The starting design was a nanobody set against a putative transcriptional regulator from Gammaproteobacteria.

Target sequence: MDLGQRVARVKQQNIALKPKEFQLLLLLVQNQGRVFHRDELLNKIWGYEAFPSTRTVDNHILHLRQKLPSLNIETHRGVGYRLREEQK

Starting nanobody: EVQLVESGGGLVQPGGSLRLSCAASGYTVSSNTMGWYRQAPGKGREFVAAIFSTGLTVYADSVKGRFTISRDNSKNTVYLQMNSLRAEDTAVYYCAAWERGYIEPAYWGQGTQVTVSS

Computed backbone of the complex, before any changes:
Amino acid sequence: MDLGQRVARVKQQNIALKPKEFQLLLLLVQNQGRVFHRDELLNKIWGYEAFPSTRTVDNHILHLRQKLPSLNIETHRGVGYRLREEQK
Amino acid sequence: EVQLVESGGGLVQPGGSLRLSCAASGYTVSSNTMGWYRQAPGKGREFVAAIFSTGLTVYADSVKGRFTISRDNSKNTVYLQMNSLRAEDTAVYYCAAWERGYIEPAYWGQGTQVTVSS
Repeated sequence: MDLGQRVARVKQQNIALKPKEFQLLLLLVQNQGRVFHRDELLNKIWGYEAFPSTRTVDNHILHLRQKLPSLNIETHRGVGYRLREEQK
Repeated sequence: EVQLVESGGGLVQPGGSLRLSCAASGYTVSSNTMGWYRQAPGKGREFVAAIFSTGLTVYADSVKGRFTISRDNSKNTVYLQMNSLRAEDTAVYYCAAWERGYIEPAYWGQGTQVTVSS
């Protein structure tokens, strides 16, 4: 896949998200700068669904990074994730 | 009081186009995330598209490339341009608005019917 074309498509609004990917992105965008623990993300997005694990959070973050490479989603090792606001 | 008023629904043939509007009052479109959901008969509401305060837009897979969400901040209004409509797009379309810190919409419009019939 041409990486430059994928980046241009992000700016052109061709981004499709699955429902849980949308909800995860929404939570991160609403709270830019906040580090969310993986357990917190799991509970807020998936609640008490019978079989999700924190690996589910990691996989969704991976998919968001792939679909939205211009977003600065930081991994905080052993803790979780945050969306950094790009300073202007 | 927050109000969301949808308009622009109707009957259209397959391959046709419609533009939905959602006029907001008591709620600032440019500062918030807004979006569209739809509900076909006998089904739950499903996500269609959203526009974030930053201007980023995202879509469900089923409508990518056919639908475009946009806004006009001076009119405090969000739009859904629907092209290449198919029978499976038949549904009541709802405008949705979020409050900060919540992943479920806080406000819904009353809905506007879109029917795609051959």

Residues are numbered sequentially along each chain, with no antibody numbering scheme. All structures were computed, and each outcome came from comparing predictions rather than from measurement.

The nanobody gathered Phe47, Ala50, Phe52, Val58 and Trp98 around Phe22, on a target helix. Its CDR2 loop paired backbone to backbone with a target strand at Ile15 and Leu17, while the backbone of its CDR3 loop hydrogen-bonded to the target's Gln30.

The first variant was Phe52Trp + Thr57Arg. The binder's Phe52 had rested against the target's Phe22, Leu25, Leu26 and Val29, while Thr57 grazed target residues Gln13 and Ile15. The substitutions sharply reduced predicted affinity. No reliable pose emerged, so although both side chains grew, neither could be singled out as the cause.

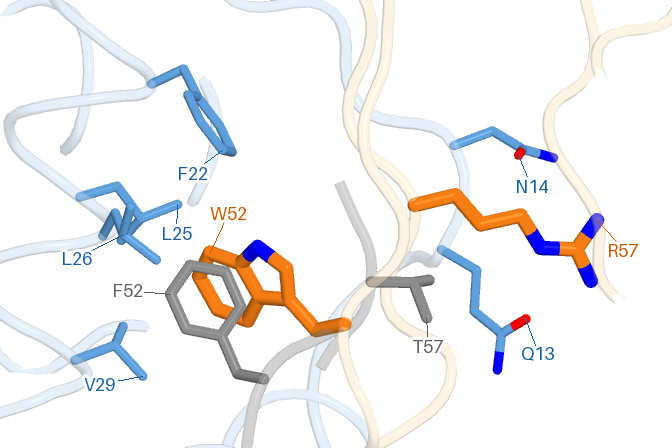
Phe52Trp + Thr57Arg, with old side chains in gray, new ones in orange and target residues, including Gln13, Phe22 and Leu26, in blue. In every panel, a dashed line is a polar contact in that particular model; only those that persist from model to model count as bonds in the text.

Next came Ile103Tyr, in CDR3, where the isoleucine lay against the target's Gln23, Leu27 and Ile45. The predicted call was much weaker binding. The variant could not be placed with confidence; perhaps a long aromatic side chain fitted poorly where a compact aliphatic one had sat.

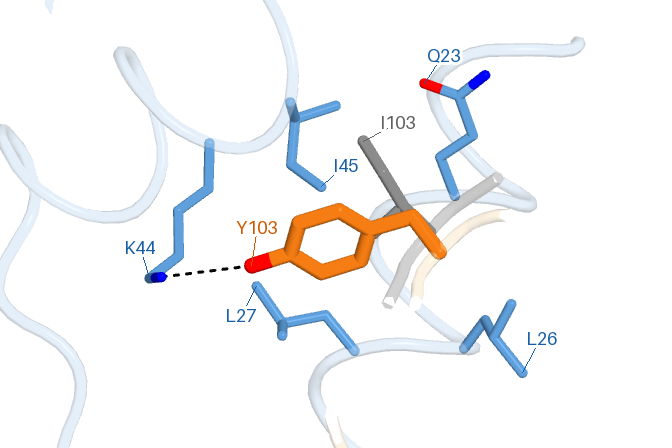
Ile103Tyr beside the target's Gln23, Leu27 and Ile45.

Phe52Glu + Glu99Ile changed the phenylalanine on the target helix and a CDR3 residue whose backbone bonded to the target's Gln30. With both in place, the binder was predicted to fall far short of the starting design, which remained the template for further mutations. There was no trustworthy pose. Burying a charge among hydrophobic residues is a plausible cost, though Glu99Ile may have contributed.

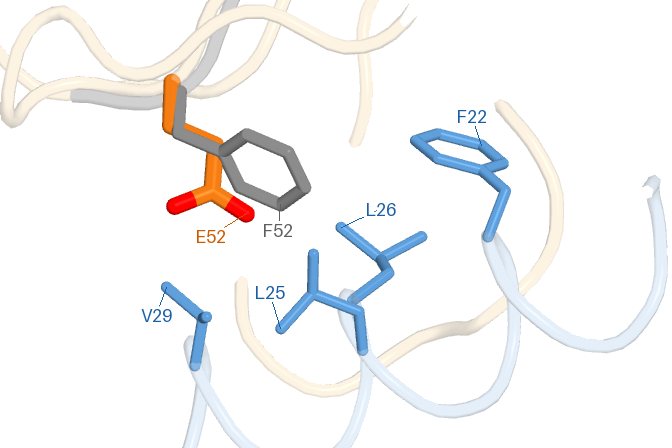
Phe52Glu, laid onto the earlier design's pose, near the target's Phe22, Leu25, Leu26 and Val29.

Tyr59Ile + Tyr102Asn replaced two tyrosines that made backbone hydrogen bonds, the first with the target's Ile15 and Leu17, the second with its Gln30. The pair made modelled binding stronger and became the template. Those bonds survived, and Ile59 now also leaned on the target's Asn14 and Ala16. Nearby, the binder's Gly55 and Thr57 gained hydrogen bonds to the target's Gln13 and Asn14, respectively. Beta-branched isoleucine favors strand geometry and may have steadied the pairing, but it was not tested alone.

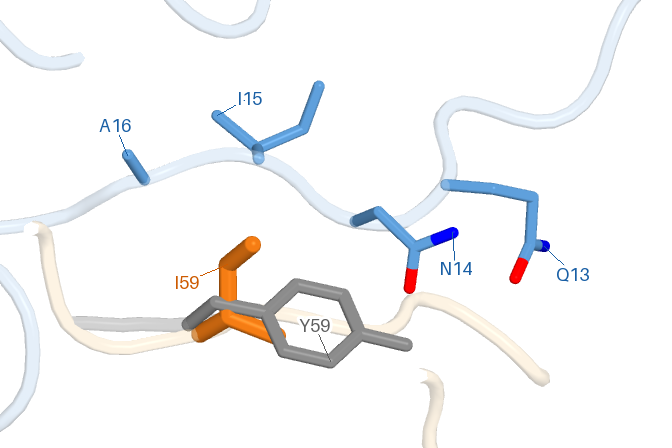
Tyr59Ile along the target's Gln13, Asn14, Ile15 and Ala16.

Gly55Trp + Ile103Phe altered the glycine newly bonded to the target's Gln13 and the isoleucine beside its Leu27 and Ile45. In the model, this left the binder far worse at binding. No dependable pose was found. A second aromatic at binder position 103 had now fared badly, although replacing flexible glycine with tryptophan could also have strained CDR2.

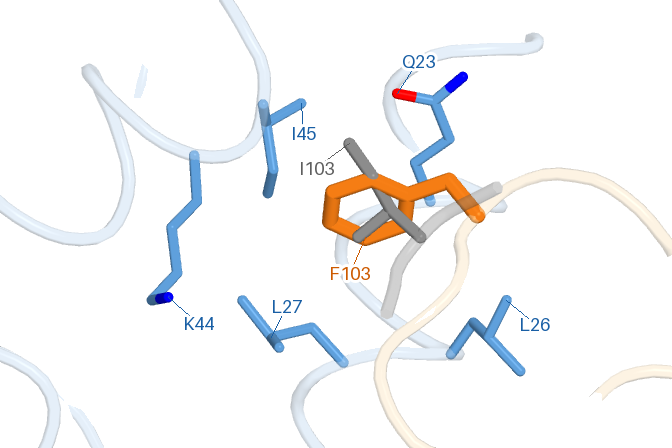
Ile103Phe among the target's Gln23, Leu27 and Ile45.

Leu56Ala + Glu104Lys followed. In the template, Leu56 pressed against the target's Gln12, and Glu104 only brushed the target's Gln23. With these mutations, the target was expected to be held more weakly. Ala56 merely skimmed the target from Val10 to Gln13, and Lys104 found no lasting partner. Lost packing is a reasonable explanation, with the charge reversal another candidate.

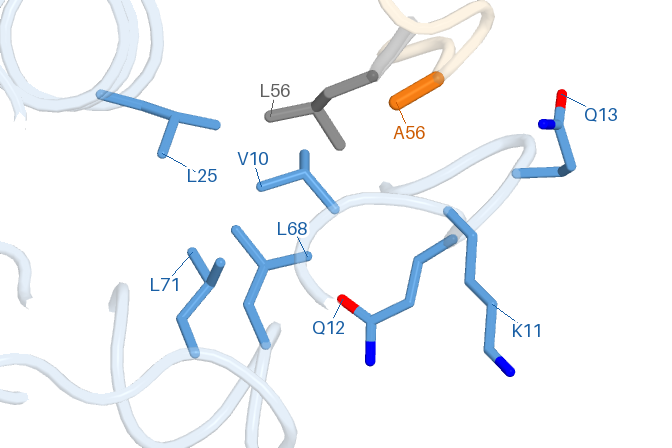
Leu56Ala near the target's Lys11, Gln12, Leu68 and Leu71.

Thr33Ser + Glu99Asp trimmed a CDR1 residue touching the target's Leu26 and the CDR3 residue bonded to its Gln30. The substitutions reduced predicted affinity. Ser33, lacking threonine's methyl group, hardly reached Leu26, while Asp99 kept the backbone bond. The binder's Arg100 gained contact with the target's Asn31, but CDR2 lost hydrogen bonds to target residues Gln13 and Asn14, and the losses apparently weighed more.

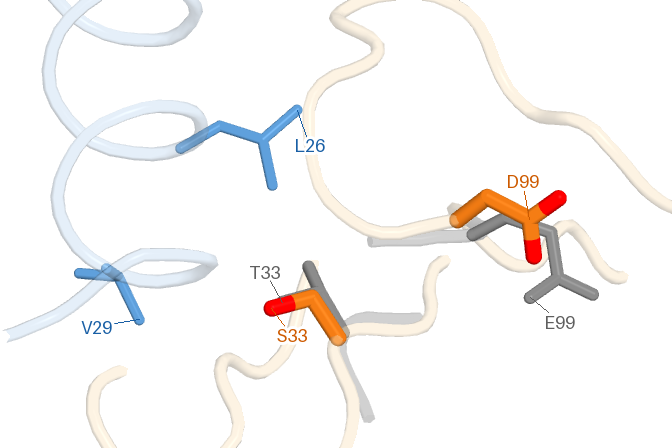
Thr33Ser + Glu99Asp with the target's Leu26 and Val29.

Leu56Gln revisited the leucine lying against the target's Gln12. The prediction was enhanced binding, and the variant became the template. Gln56 hydrogen-bonded to the backbone of Gln12. Elsewhere, the binder's Ile103 picked up the target's Leu26, while its Gly101 lost a bond to the target's Gln30. Glutamine probably suits this loop because it has the reach that alanine lacks and a polar tip that leucine cannot offer.

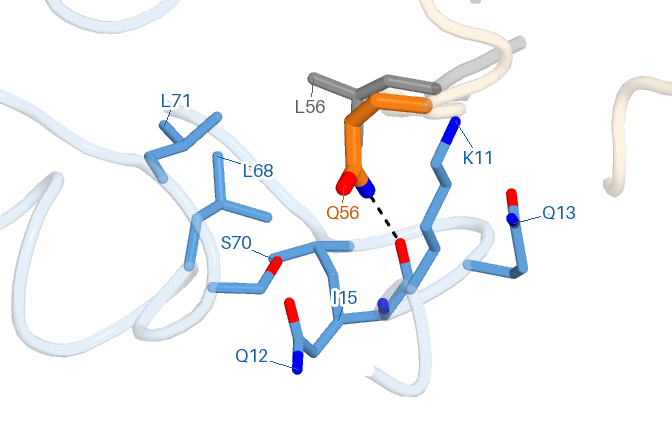
Leu56Gln beside the target's Lys11, Gln12, Ser70 and Leu71.

Ser53Asp + Gly55Arg put charges at two lightly engaged CDR2 positions: Ser53 grazed the target's Val29 and Gln32, and Gly55 by now only skirted its Lys11 and Gln13. With these in place, the modelled binder underperformed the template. Neither new side chain made a firm contact, and the hydrogen bonds of the binder's Gln56 and Thr57 were reshuffled, losing the one to the target's Gln12. The mutations may have disturbed the loop without adding anything in return.

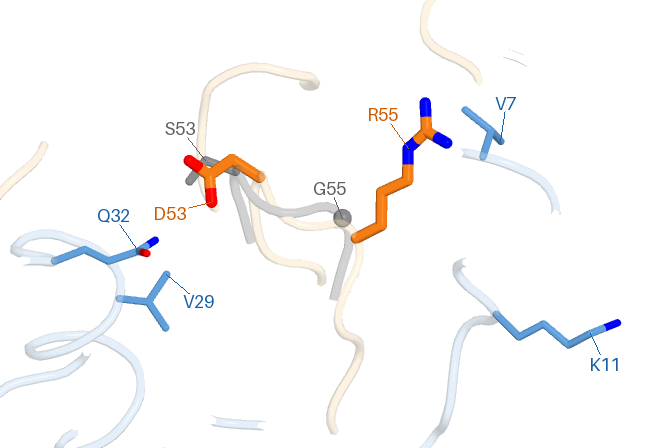
Ser53Asp + Gly55Arg near the target's Val7, Lys11, Val29 and Gln32.

Phe52Val, on its own, removed the ring spanning the target's Phe22, Leu25, Leu26 and Val29. It made computed binding much weaker. Of those four, valine reached only Val29, and contacts gained elsewhere did not compensate. Hydrophobic character alone seemed insufficient here; the size and flat shape of phenylalanine probably mattered too.

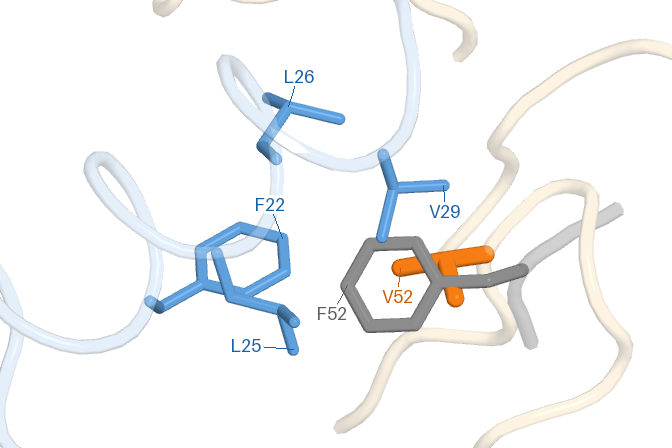
Phe52Val facing the target's Phe22, Leu25, Leu26 and Val29.

Val58Ala shortened a CDR2 side chain nestled against the target's Leu17 and Phe22. In the model, the binder came out far worse at binding. The pose was too uncertain to read, but valine had bridged the target's strand and helix, and removing two methyl groups likely left a gap between them.

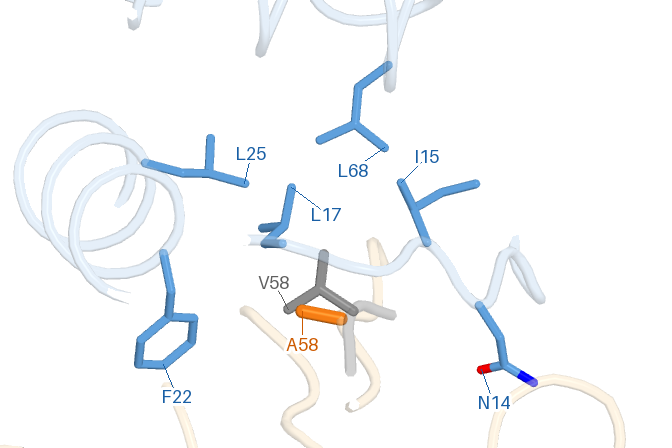
Val58Ala with the target's Ile15, Leu17, Phe22 and Leu25.

Thr54Asp + Ile59Tyr changed a threonine in glancing contact with the target's Lys11 and Gln32, and restored tyrosine where isoleucine lay on its Asn14 and Ala16. The target was predicted to be held far more weakly. No convincing pose resulted. This fitted a preference for isoleucine at binder position 59, but the starting design had docked with tyrosine there, so the new aspartate was also suspect.

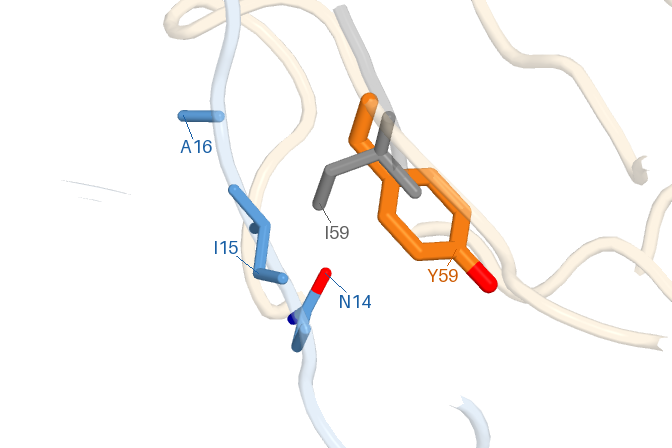
Ile59Tyr next to the target's Asn14, Ile15 and Ala16.

Ala50Leu + Ile59Trp enlarged both the alanine touching the target's Phe22 and the isoleucine paired with its strand. The substitutions greatly reduced predicted affinity. Without a credible pose, the contacts offered no explanation. Leucine may have crowded Phe22, tryptophan may have upset the strand pairing, or both.

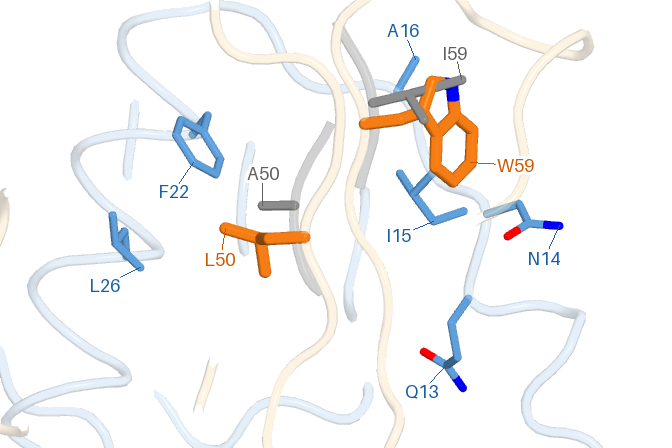
Ala50Leu + Ile59Trp with the target's Asn14, Ala16, Phe22 and Leu26.

Thr57Val swapped a hydroxyl for a methyl in a binder residue that hydrogen-bonded with the target's Gln13, Asn14 and Ile15. The computed verdict was much poorer binding. Val57 kept only packing against Asn14, and the neighboring Gln56 lost its bond to the target's Gln12. Since valine and threonine are nearly the same shape, the hydroxyl probably supported the whole network, backbone bonds included.

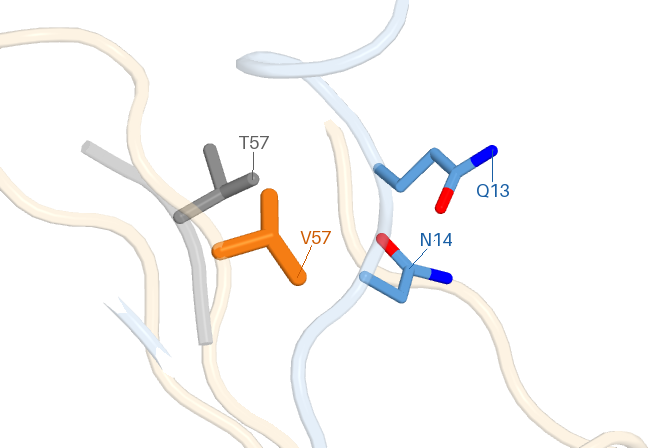
Thr57Val beside the target's Gln13 and Asn14.

Thr57Ser + Glu99Tyr changed that same threonine, along with the glutamate whose backbone met the target's Gln30. With both in place, the binder was predicted to outbind the template, and it took over that role. Ser57 preserved most of the network and added a backbone bond with the target's Gln12, while the binder's Gln56 gained packing against the target's Lys11. Tyr99 retained the bond to Gln30. Keeping the hydroxyl while shedding the methyl may have let CDR2 settle closer, though tyrosine's share is unknown.

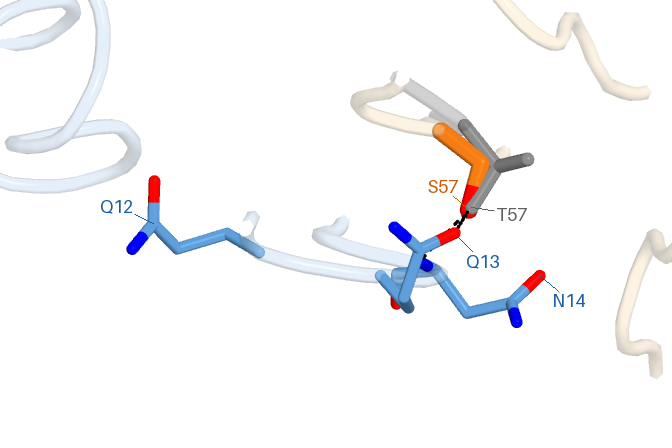
Thr57Ser alongside the target's Gln12, Gln13 and Asn14.

Ser57Gln + Asn102Gln lengthened the serine bonded along the target's Gln12 to Ile15 and the asparagine whose backbone met its Gln30. Were these adopted, the target would be expected to be held more weakly, so the template stayed. Gln102 kept its bond. Gln57 still bonded to the target's Asn14 and Ile15 but no longer to Gln12 or Gln13, and the binder's residues 54 to 56 lost contacts too. The longer side chain may have nudged the loops apart.

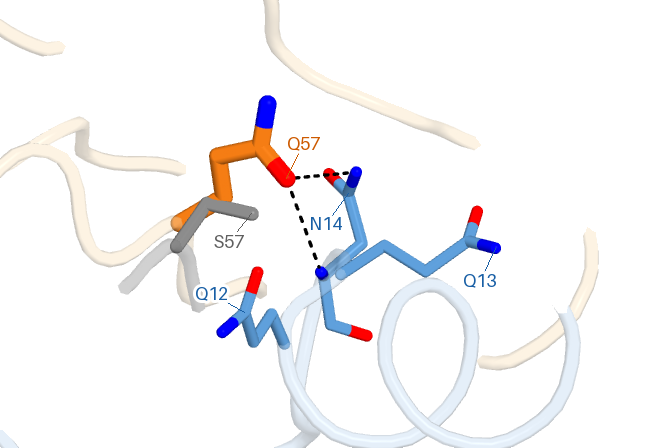
Ser57Gln against the target's Gln12, Gln13 and Asn14.

The best design overall carried Leu56Gln + Thr57Ser + Tyr59Ile + Glu99Tyr + Tyr102Asn. It was predicted to bind far better than the starting nanobody, with moderate confidence in the modelled interface.

Final nanobody: EVQLVESGGGLVQPGGSLRLSCAASGYTVSSNTMGWYRQAPGKGREFVAAIFSTGQSVIADSVKGRFTISRDNSKNTVYLQMNSLRAEDTAVYYCAAWYRGNIEPAYWGQGTQVTVSS

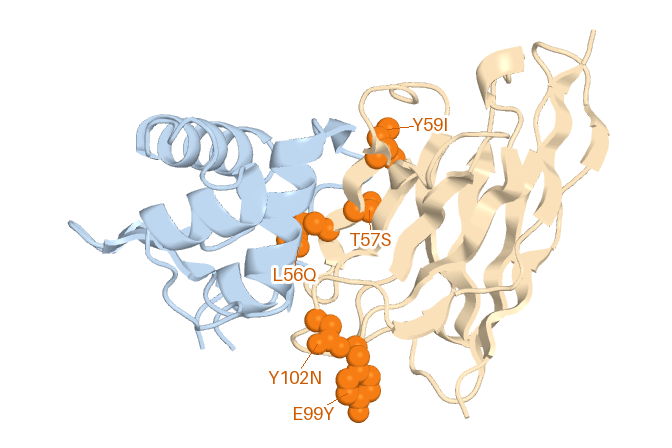
The final complex, with the target in pale blue, the binder in pale orange and side chains that differ from the start as orange spheres.

The predictions favor a binder that treats two parts of this target differently. On the hydrophobic helix face around the target's Phe22, they favor a close fit: phenylalanine at binder position 52 and valine at 58, supported by Phe47, Ala50 and Trp98. Shrinking either 52 or 58 alone was very costly. Near the target's Leu27, they favor isoleucine over an aromatic at binder position 103.

Along the target's loop and strand from Lys11 to Leu17, they favor backbone pairing helped by polar side chains: glutamine at binder position 56 and a small hydroxyl-bearing residue at 57, probably with isoleucine at 59. Binder positions 99 and 102 hold the target's Gln30 through their backbones, so their side-chain preferences are less clear.

The clearest things to avoid are thinning the hydrophobic cluster and removing the hydroxyl at binder position 57. Extra bulk at 50 or 59, and bulk or charge at 53 to 55, also looked unfavorable, though that evidence came only from paired mutations.